Target, a ferritin-like diiron domain-containing protein from Azotobacter beijerinckii: MNGLVRCAYRRLELAHVYRDTANELYGEANTSNGGMAKFFKNKAYYEKIRANALLEMLAEAAYHNKPVGSQ

Starting antibody Fv: VH: EVQLVESGGGLVQPGGSLRLSCAASGFTLSDYDMHWVRQAPGKGLEWVAFINTKFDVTSYADSVKGRFTISADTSKNTAYLQMNSLRAEDTAVYYCARGSDELDDSDSYWGQGTLVTVSS VL: DIQMTQSPSSLSASVGDRVTITCRASQSIYLYLAWYQQKPGKAPKLLIYLFDNLKSGVPSRFSGSRSGTDFTLTISSLQPEDFATYYCQQNGIVTMRLTFGQGTKVEIK

Structure prediction before any mutation:
């Protein structure tokens, strides 16, 4: 397996972990109130940012790996 | 430039009380979770409590719940641990630690600790 | 609470040895595990965060890995300054309750 594919697979796996964590935190927020709900929402928001950052890196890598002449 | 300085440790009788302080400098206390972690002599690390003052959230280990209260005075940039109904098993070095930045988990800051001895 | 079962409790090793320390979480902690090093009379120091990321300034002989709920700290070639006690910690991202492993003392053989 070449190094670019292995790196992409790892980043995708991590992005899914951060997204799953964010979803669990939103679930905790939905069963909480007041400051506790806000606390969980804030944590979830930042875990979603981590997931999205990794997905953007994967999209960027895929764009640069397009075959020459594929327009 | 981030510093955490614990104080207030000492010798106390079982059933007694102490208040520990954690004076923070180099950052705004309300921007982070603040933790107390203790270590009994010759033993491992035990998390005790944290506070988030922005959302007014606290959490406690079962071993201290109902006896210890974590609080903060943001105007003094200081966190506190009020310890009541102290027991011999509460004897430990108590560390103050700052939680990481939301996007930089490599941030790690600990004080040097303050010793609490609970003994007859 | 999430229990962190760390093994071994202690080990004896020589300079140059490969050292492996494990932690098992009693339930999923995703990737939210840290490794700390502590020397006598000192506060713990962070080595590895998010299971496999080295903190800046930590030598590359330290590494972390994960398989499910099993986490491993490896020192590829033990140095004299590495004789210390090591702790894993799950950070309570969802539960709001943090847990340390019981520690592993690495001693000179």

The site is a helical surface on which hydrophobic and aromatic residues, including Val17, Tyr18, Phe39 and Tyr46, lie among charged ones such as Glu24, Lys43, Glu47 and Arg50. Antibody residues carry H: or L: for the heavy or light chain and are numbered sequentially along each; unprefixed residues are the target's. All structures and binding outcomes are computed, not measured. Each variant is compared with the working design, the best so far.

## H:Asp33→Phe

H:Asp33, in CDR-H1, forms a salt bridge with Lys43. Replacing it with phenylalanine is predicted to diminish binding severely. The variant cannot be placed on the target with confidence, so its contacts are unknown. Losing the charge pair and adding a bulky ring may both contribute.

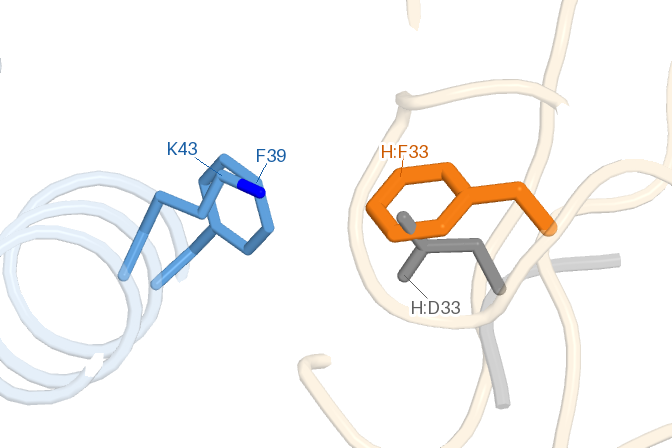
H:Asp33→Phe near Phe39 and Lys43, with the old side chain gray, the new one orange and target residues blue. In every panel, a dashed line is a polar contact in that particular model; the description keeps to bonds found in a majority of the models.

## L:Leu31→Phe

In CDR-L1, L:Leu31 rests against Val17 and Tyr18. With phenylalanine here, predicted affinity increases. The ring gives up Tyr18 but keeps Val17 and reaches Glu13 and Leu14, probably covering more nonpolar helix surface. Elsewhere, H:Leu103 gains contact with Arg50 and L:Val94 leaves Glu28. This variant becomes the working design.

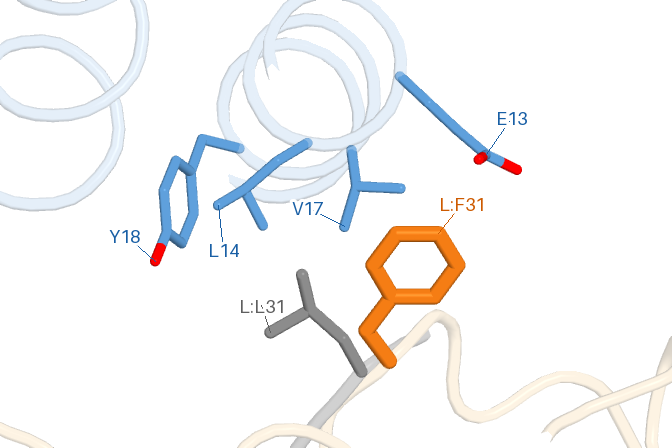
L:Leu31→Phe with Glu13, Leu14, Val17 and Tyr18.

## L:Tyr32→Leu

The neighboring L:Tyr32 lies against Tyr18 and Thr21 and hydrogen-bonds to Thr21 and Glu47. Leucine is predicted to be highly damaging. It makes no lasting target contact, and amid other shifts, H:Glu102 and H:Leu103 both lose Tyr46. Shorter and lacking a hydroxyl, leucine seems unable to link the two target helices as tyrosine does.

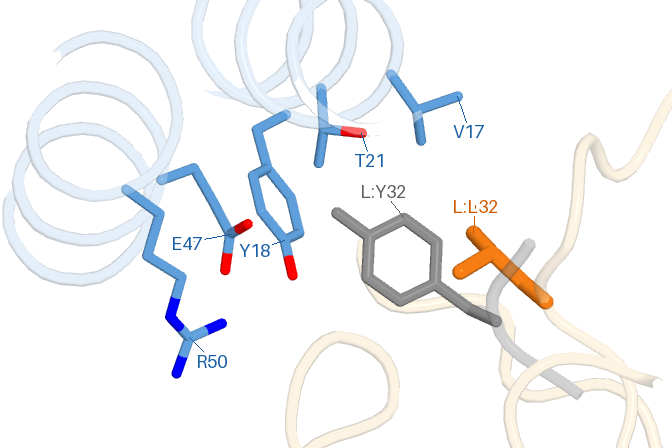
L:Tyr32→Leu with Val17, Tyr18, Thr21, Glu47 and Arg50.

## L:Leu50→Arg

L:Leu50, in CDR-L2, only grazes Tyr18. When it becomes arginine, predicted binding is reduced. The new side chain packs against Tyr18 and hydrogen-bonds to it, but brings a positive charge close to Arg50, which loses contact with H:Leu103. Repulsion plausibly outweighs the added bond.

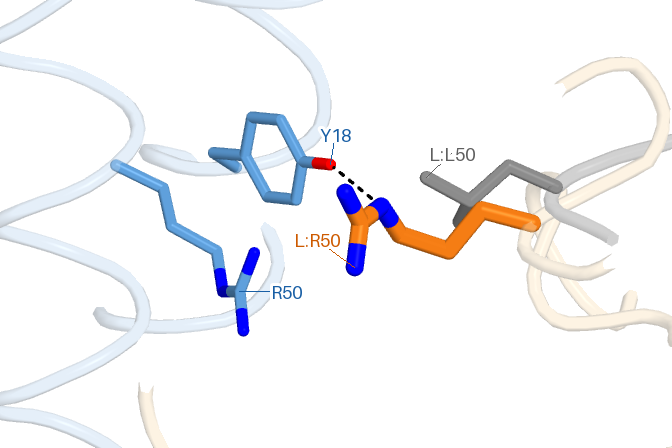
L:Leu50→Arg with Tyr18 and Arg50.

## H:Phe55→Asn

The ring of H:Phe55, in CDR-H2, covers Gly35, Lys38, Phe39 and Asn42. Predicted affinity decreases sharply with asparagine, and no reliable bound arrangement emerges. A small polar amide probably cannot replace a broad ring lying over the surface that glycine leaves open.

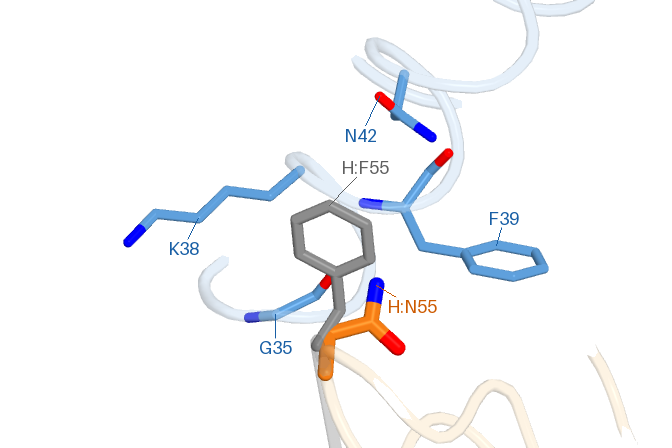
H:Phe55→Asn laid onto the working design's pose, with Gly35, Lys38, Phe39 and Asn42.

## H:Asn52→Tyr

H:Asn52, in the same loop, touches Phe39. Tyrosine here is predicted to diminish binding. It still touches Phe39 and finds no new partner, while L:Val94 regains Glu28. These contacts do not explain the decline, although a larger residue may crowd the loop.

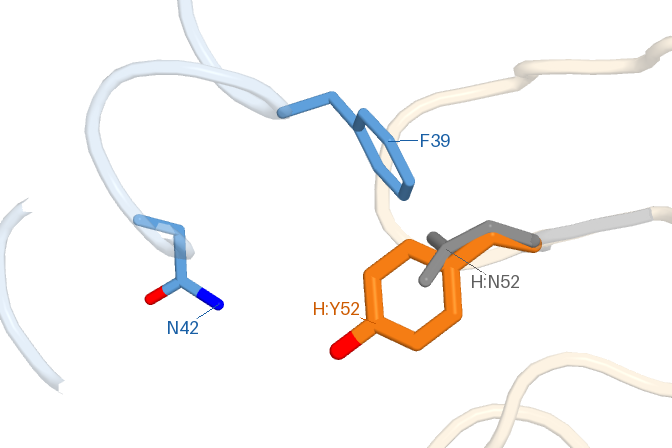
H:Asn52→Tyr with Phe39 and Asn42.

## L:Tyr30→Arg

L:Tyr30, in CDR-L1, contacts Val17 and Asp20 and hydrogen-bonds to Glu24. Substituting arginine is predicted to boost binding. Its long side chain retains Val17 and Asp20, forms a salt bridge with Glu24 and adds a hydrogen bond to Thr21. A positive charge appears to suit this acidic stretch of helix. The substitution joins L:Phe31 in the working design.

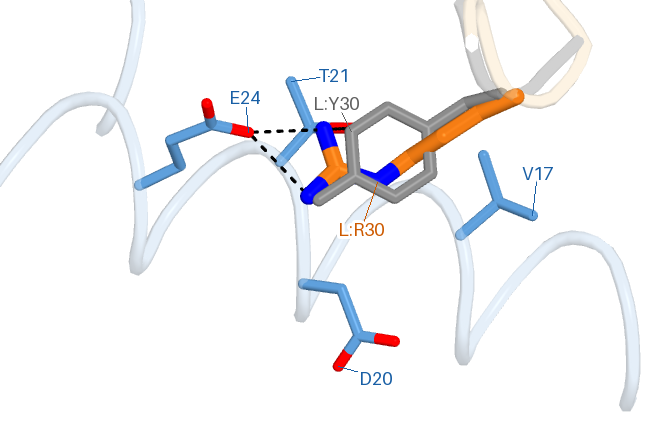
L:Tyr30→Arg with Val17, Asp20, Thr21 and Glu24.

## L:Tyr32→Trp

L:Tyr32 now packs against Val17, Tyr18, Thr21 and Glu47, with hydrogen bonds to the last two. With tryptophan, predicted binding is greatly reduced. The indole keeps the packing and the bond to Thr21, but not the bond to Glu47, and L:Ile93 loses both Thr21 and Glu47. An aromatic ring alone seems insufficient; its shape and the placement of its polar group probably matter.

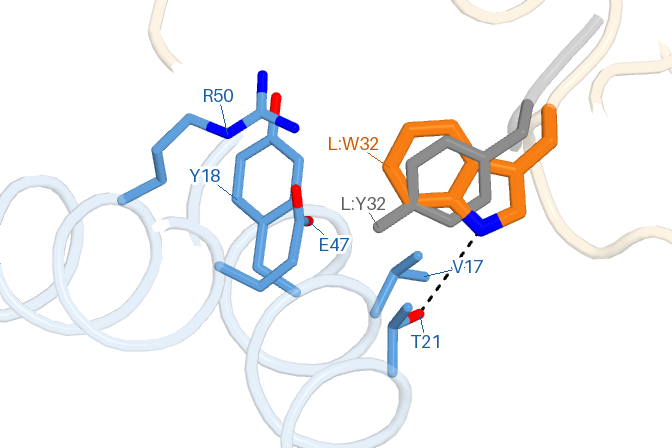
L:Tyr32→Trp with Val17, Tyr18, Thr21, Glu47 and Arg50.

## H:Asp104→Pro

H:Asp104, in CDR-H3, makes only marginal contact with Arg50. Proline is predicted to be very damaging. It has no stable contact of its own, H:Leu103 loses Tyr46 and Arg50, and the salt bridge from H:Asp105 to Arg50 breaks. Besides removing a negative charge, proline restricts the backbone and may pull its neighbors out of position.

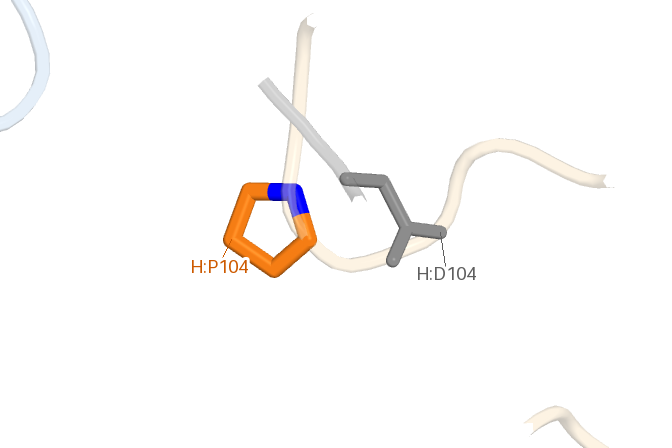
H:Asp104→Pro, with no target residue close enough to be drawn.

## L:Tyr32→Asn

Asparagine replaces L:Tyr32, which packs among Val17, Tyr18, Thr21 and Glu47 and hydrogen-bonds across the site. Predicted affinity decreases. The amide holds no steady contact, L:Ile93 leaves Thr21, and L:Val94 leaves Glu24. Asparagine can form hydrogen bonds but is probably too short to reach these partners. Why it costs less than leucine or tryptophan is unclear from the contacts.

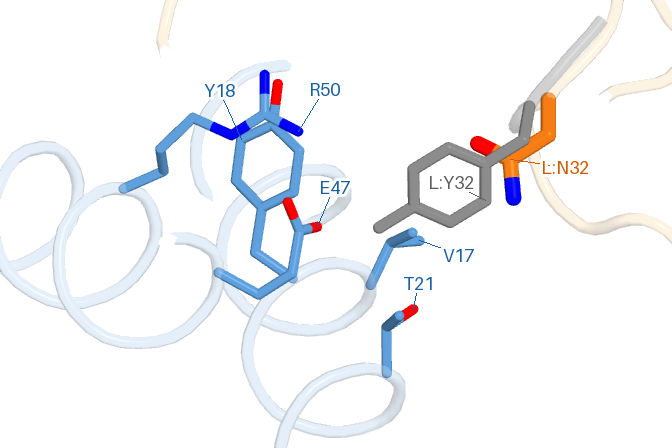
L:Tyr32→Asn with Val17, Tyr18, Thr21, Glu47 and Arg50.

## H:Asp104→Lys

This variant reverses the charge of H:Asp104, at the edge of Arg50. Lysine is predicted to diminish binding, though less than proline. It too scarcely reaches Arg50, which loses H:Leu103, while H:Glu102 gains a hydrogen bond to Asn42. Together, the two substitutions suggest that aspartate supports the loop's shape or its attraction to Arg50.

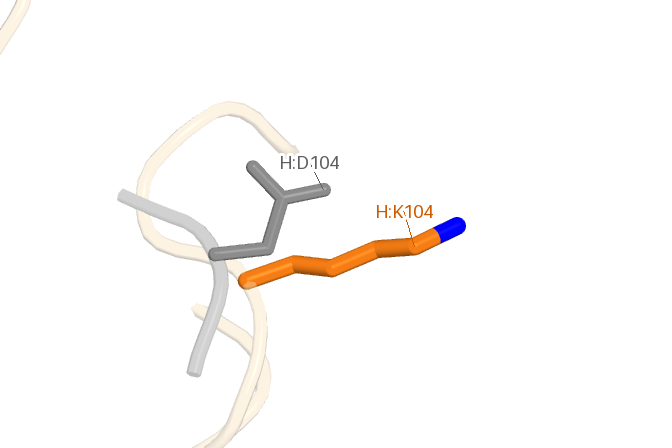
H:Asp104→Lys, with no target residue near enough to appear.

## L:Tyr32→His

Histidine takes the place of L:Tyr32 and its hydrogen bonds to Thr21 and Glu47. A large decrease in affinity is predicted. The smaller ring merely brushes those two residues, L:Arg30 loses Val17 and its bond to Thr21, and H:Leu103 loses Arg50. None of the replacements reproduces tyrosine's pair of bonds, suggesting that its reach and hydroxyl are needed together.

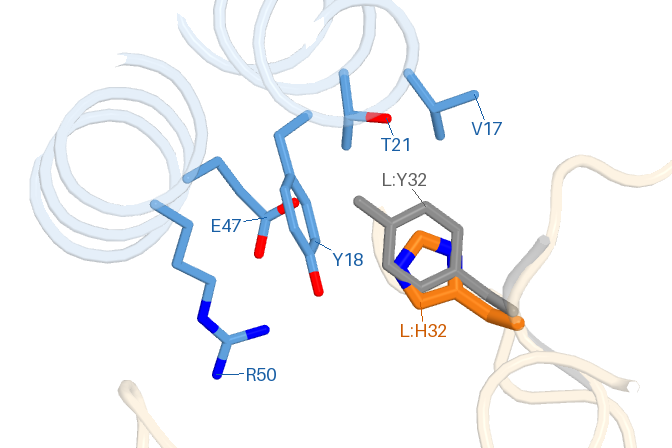
L:Tyr32→His with Val17, Tyr18, Thr21, Glu47 and Arg50.

## H:Phe55→Tyr

Tyrosine adds a hydroxyl to the H:Phe55 ring that spans Gly35, Lys38, Phe39 and Asn42. Predicted binding is essentially unchanged. The same contacts persist, with no new hydrogen bond. Set beside asparagine, this points to the ring as the important feature. The working design keeps phenylalanine.

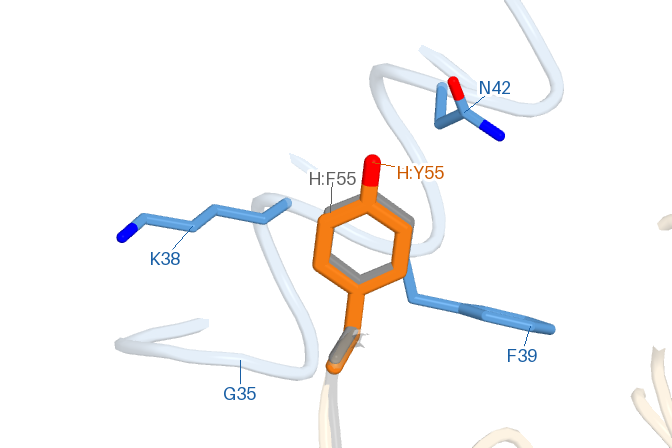
H:Phe55→Tyr with Gly35, Lys38, Phe39 and Asn42.

## L:Arg30→Lys

L:Arg30 touches Val17 and Asp20, bonds to Thr21 and pairs with Glu24. Lysine is predicted to be tolerated, with about the same affinity. It preserves the packing and salt bridge, although the Thr21 bond disappears and L:Val94 leaves Glu24. The charge therefore seems more important than that hydrogen bond. Arginine stays in the working design.

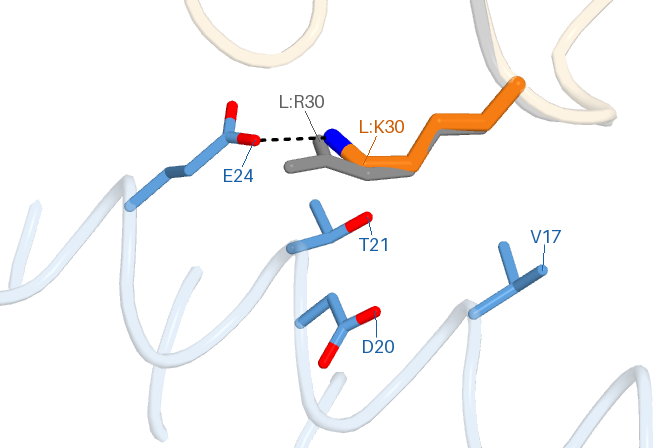
L:Arg30→Lys with Val17, Asp20, Thr21 and Glu24.

## H:Glu102→Arg

In CDR-H3, H:Glu102 lies against Tyr46 and makes a backbone hydrogen bond to Arg50. With arginine, predicted affinity decreases steeply. Its Tyr46 contact survives, but the backbone bond and the H:Asp105 salt bridge are lost; H:Leu103 also leaves Tyr46, and L:Tyr32 leaves Val17. Added positive charge near Arg50 probably unsettles this acidic loop.

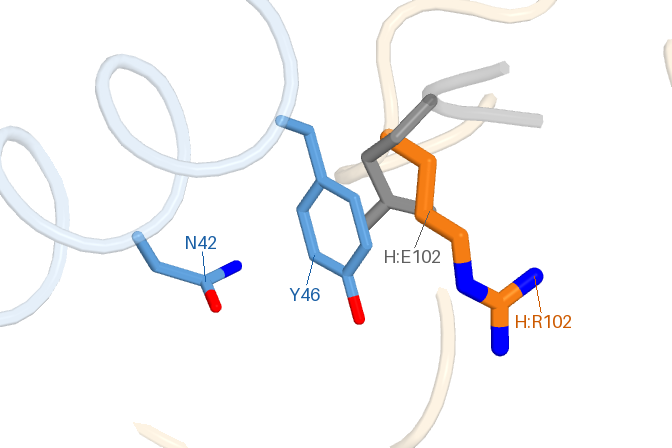
H:Glu102→Arg with Asn42 and Tyr46.

## The resulting design

The best design combines L:Leu31→Phe and L:Tyr30→Arg. Its predicted binding is improved over the start, and its interface is modelled with confidence.

Its sequence is: VH: EVQLVESGGGLVQPGGSLRLSCAASGFTLSDYDMHWVRQAPGKGLEWVAFINTKFDVTSYADSVKGRFTISADTSKNTAYLQMNSLRAEDTAVYYCARGSDELDDSDSYWGQGTLVTVSS VL: DIQMTQSPSSLSASVGDRVTITCRASQSIRFYLAWYQQKPGKAPKLLIYLFDNLKSGVPSRFSGSRSGTDFTLTISSLQPEDFATYYCQQNGIVTMRLTFGQGTKVEIK

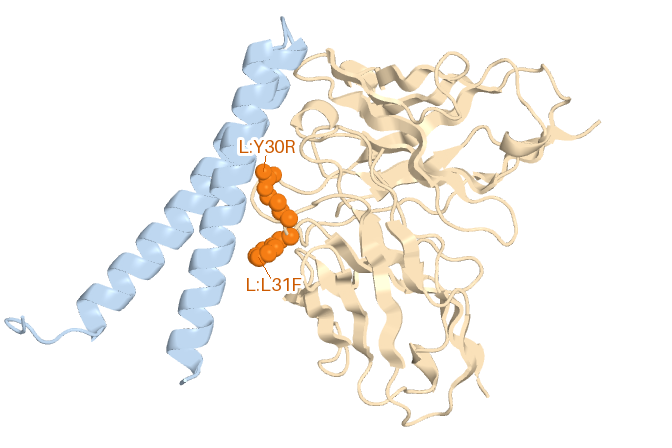
The whole complex, with the target pale blue, the antibody pale orange and side chains that differ from the start as orange spheres.

On the light chain, the predictions favor a long positive side chain at L:30 facing Glu24, phenylalanine over leucine at L:31 along Leu14 and Val17, and tyrosine specifically at L:32, bridging Thr21 and Glu47. On the heavy chain, they favor aspartate at H:33 opposite Lys43, phenylalanine or tyrosine at H:55 over Gly35 and Phe39, and an acidic CDR-H3 beside Tyr46 and Arg50. Hydrophobic contacts from H:Phe50, H:Val57 and L:Met96 around Phe39, and salt bridges from L:Asp52 to Arg10 and L:Arg66 to Glu13, also feature in the model but are untested by substitution. The predictions argue against positive charge around Arg50, whether at L:50, H:102 or H:104, against proline at H:104, and against bulky rings at H:33 or H:52.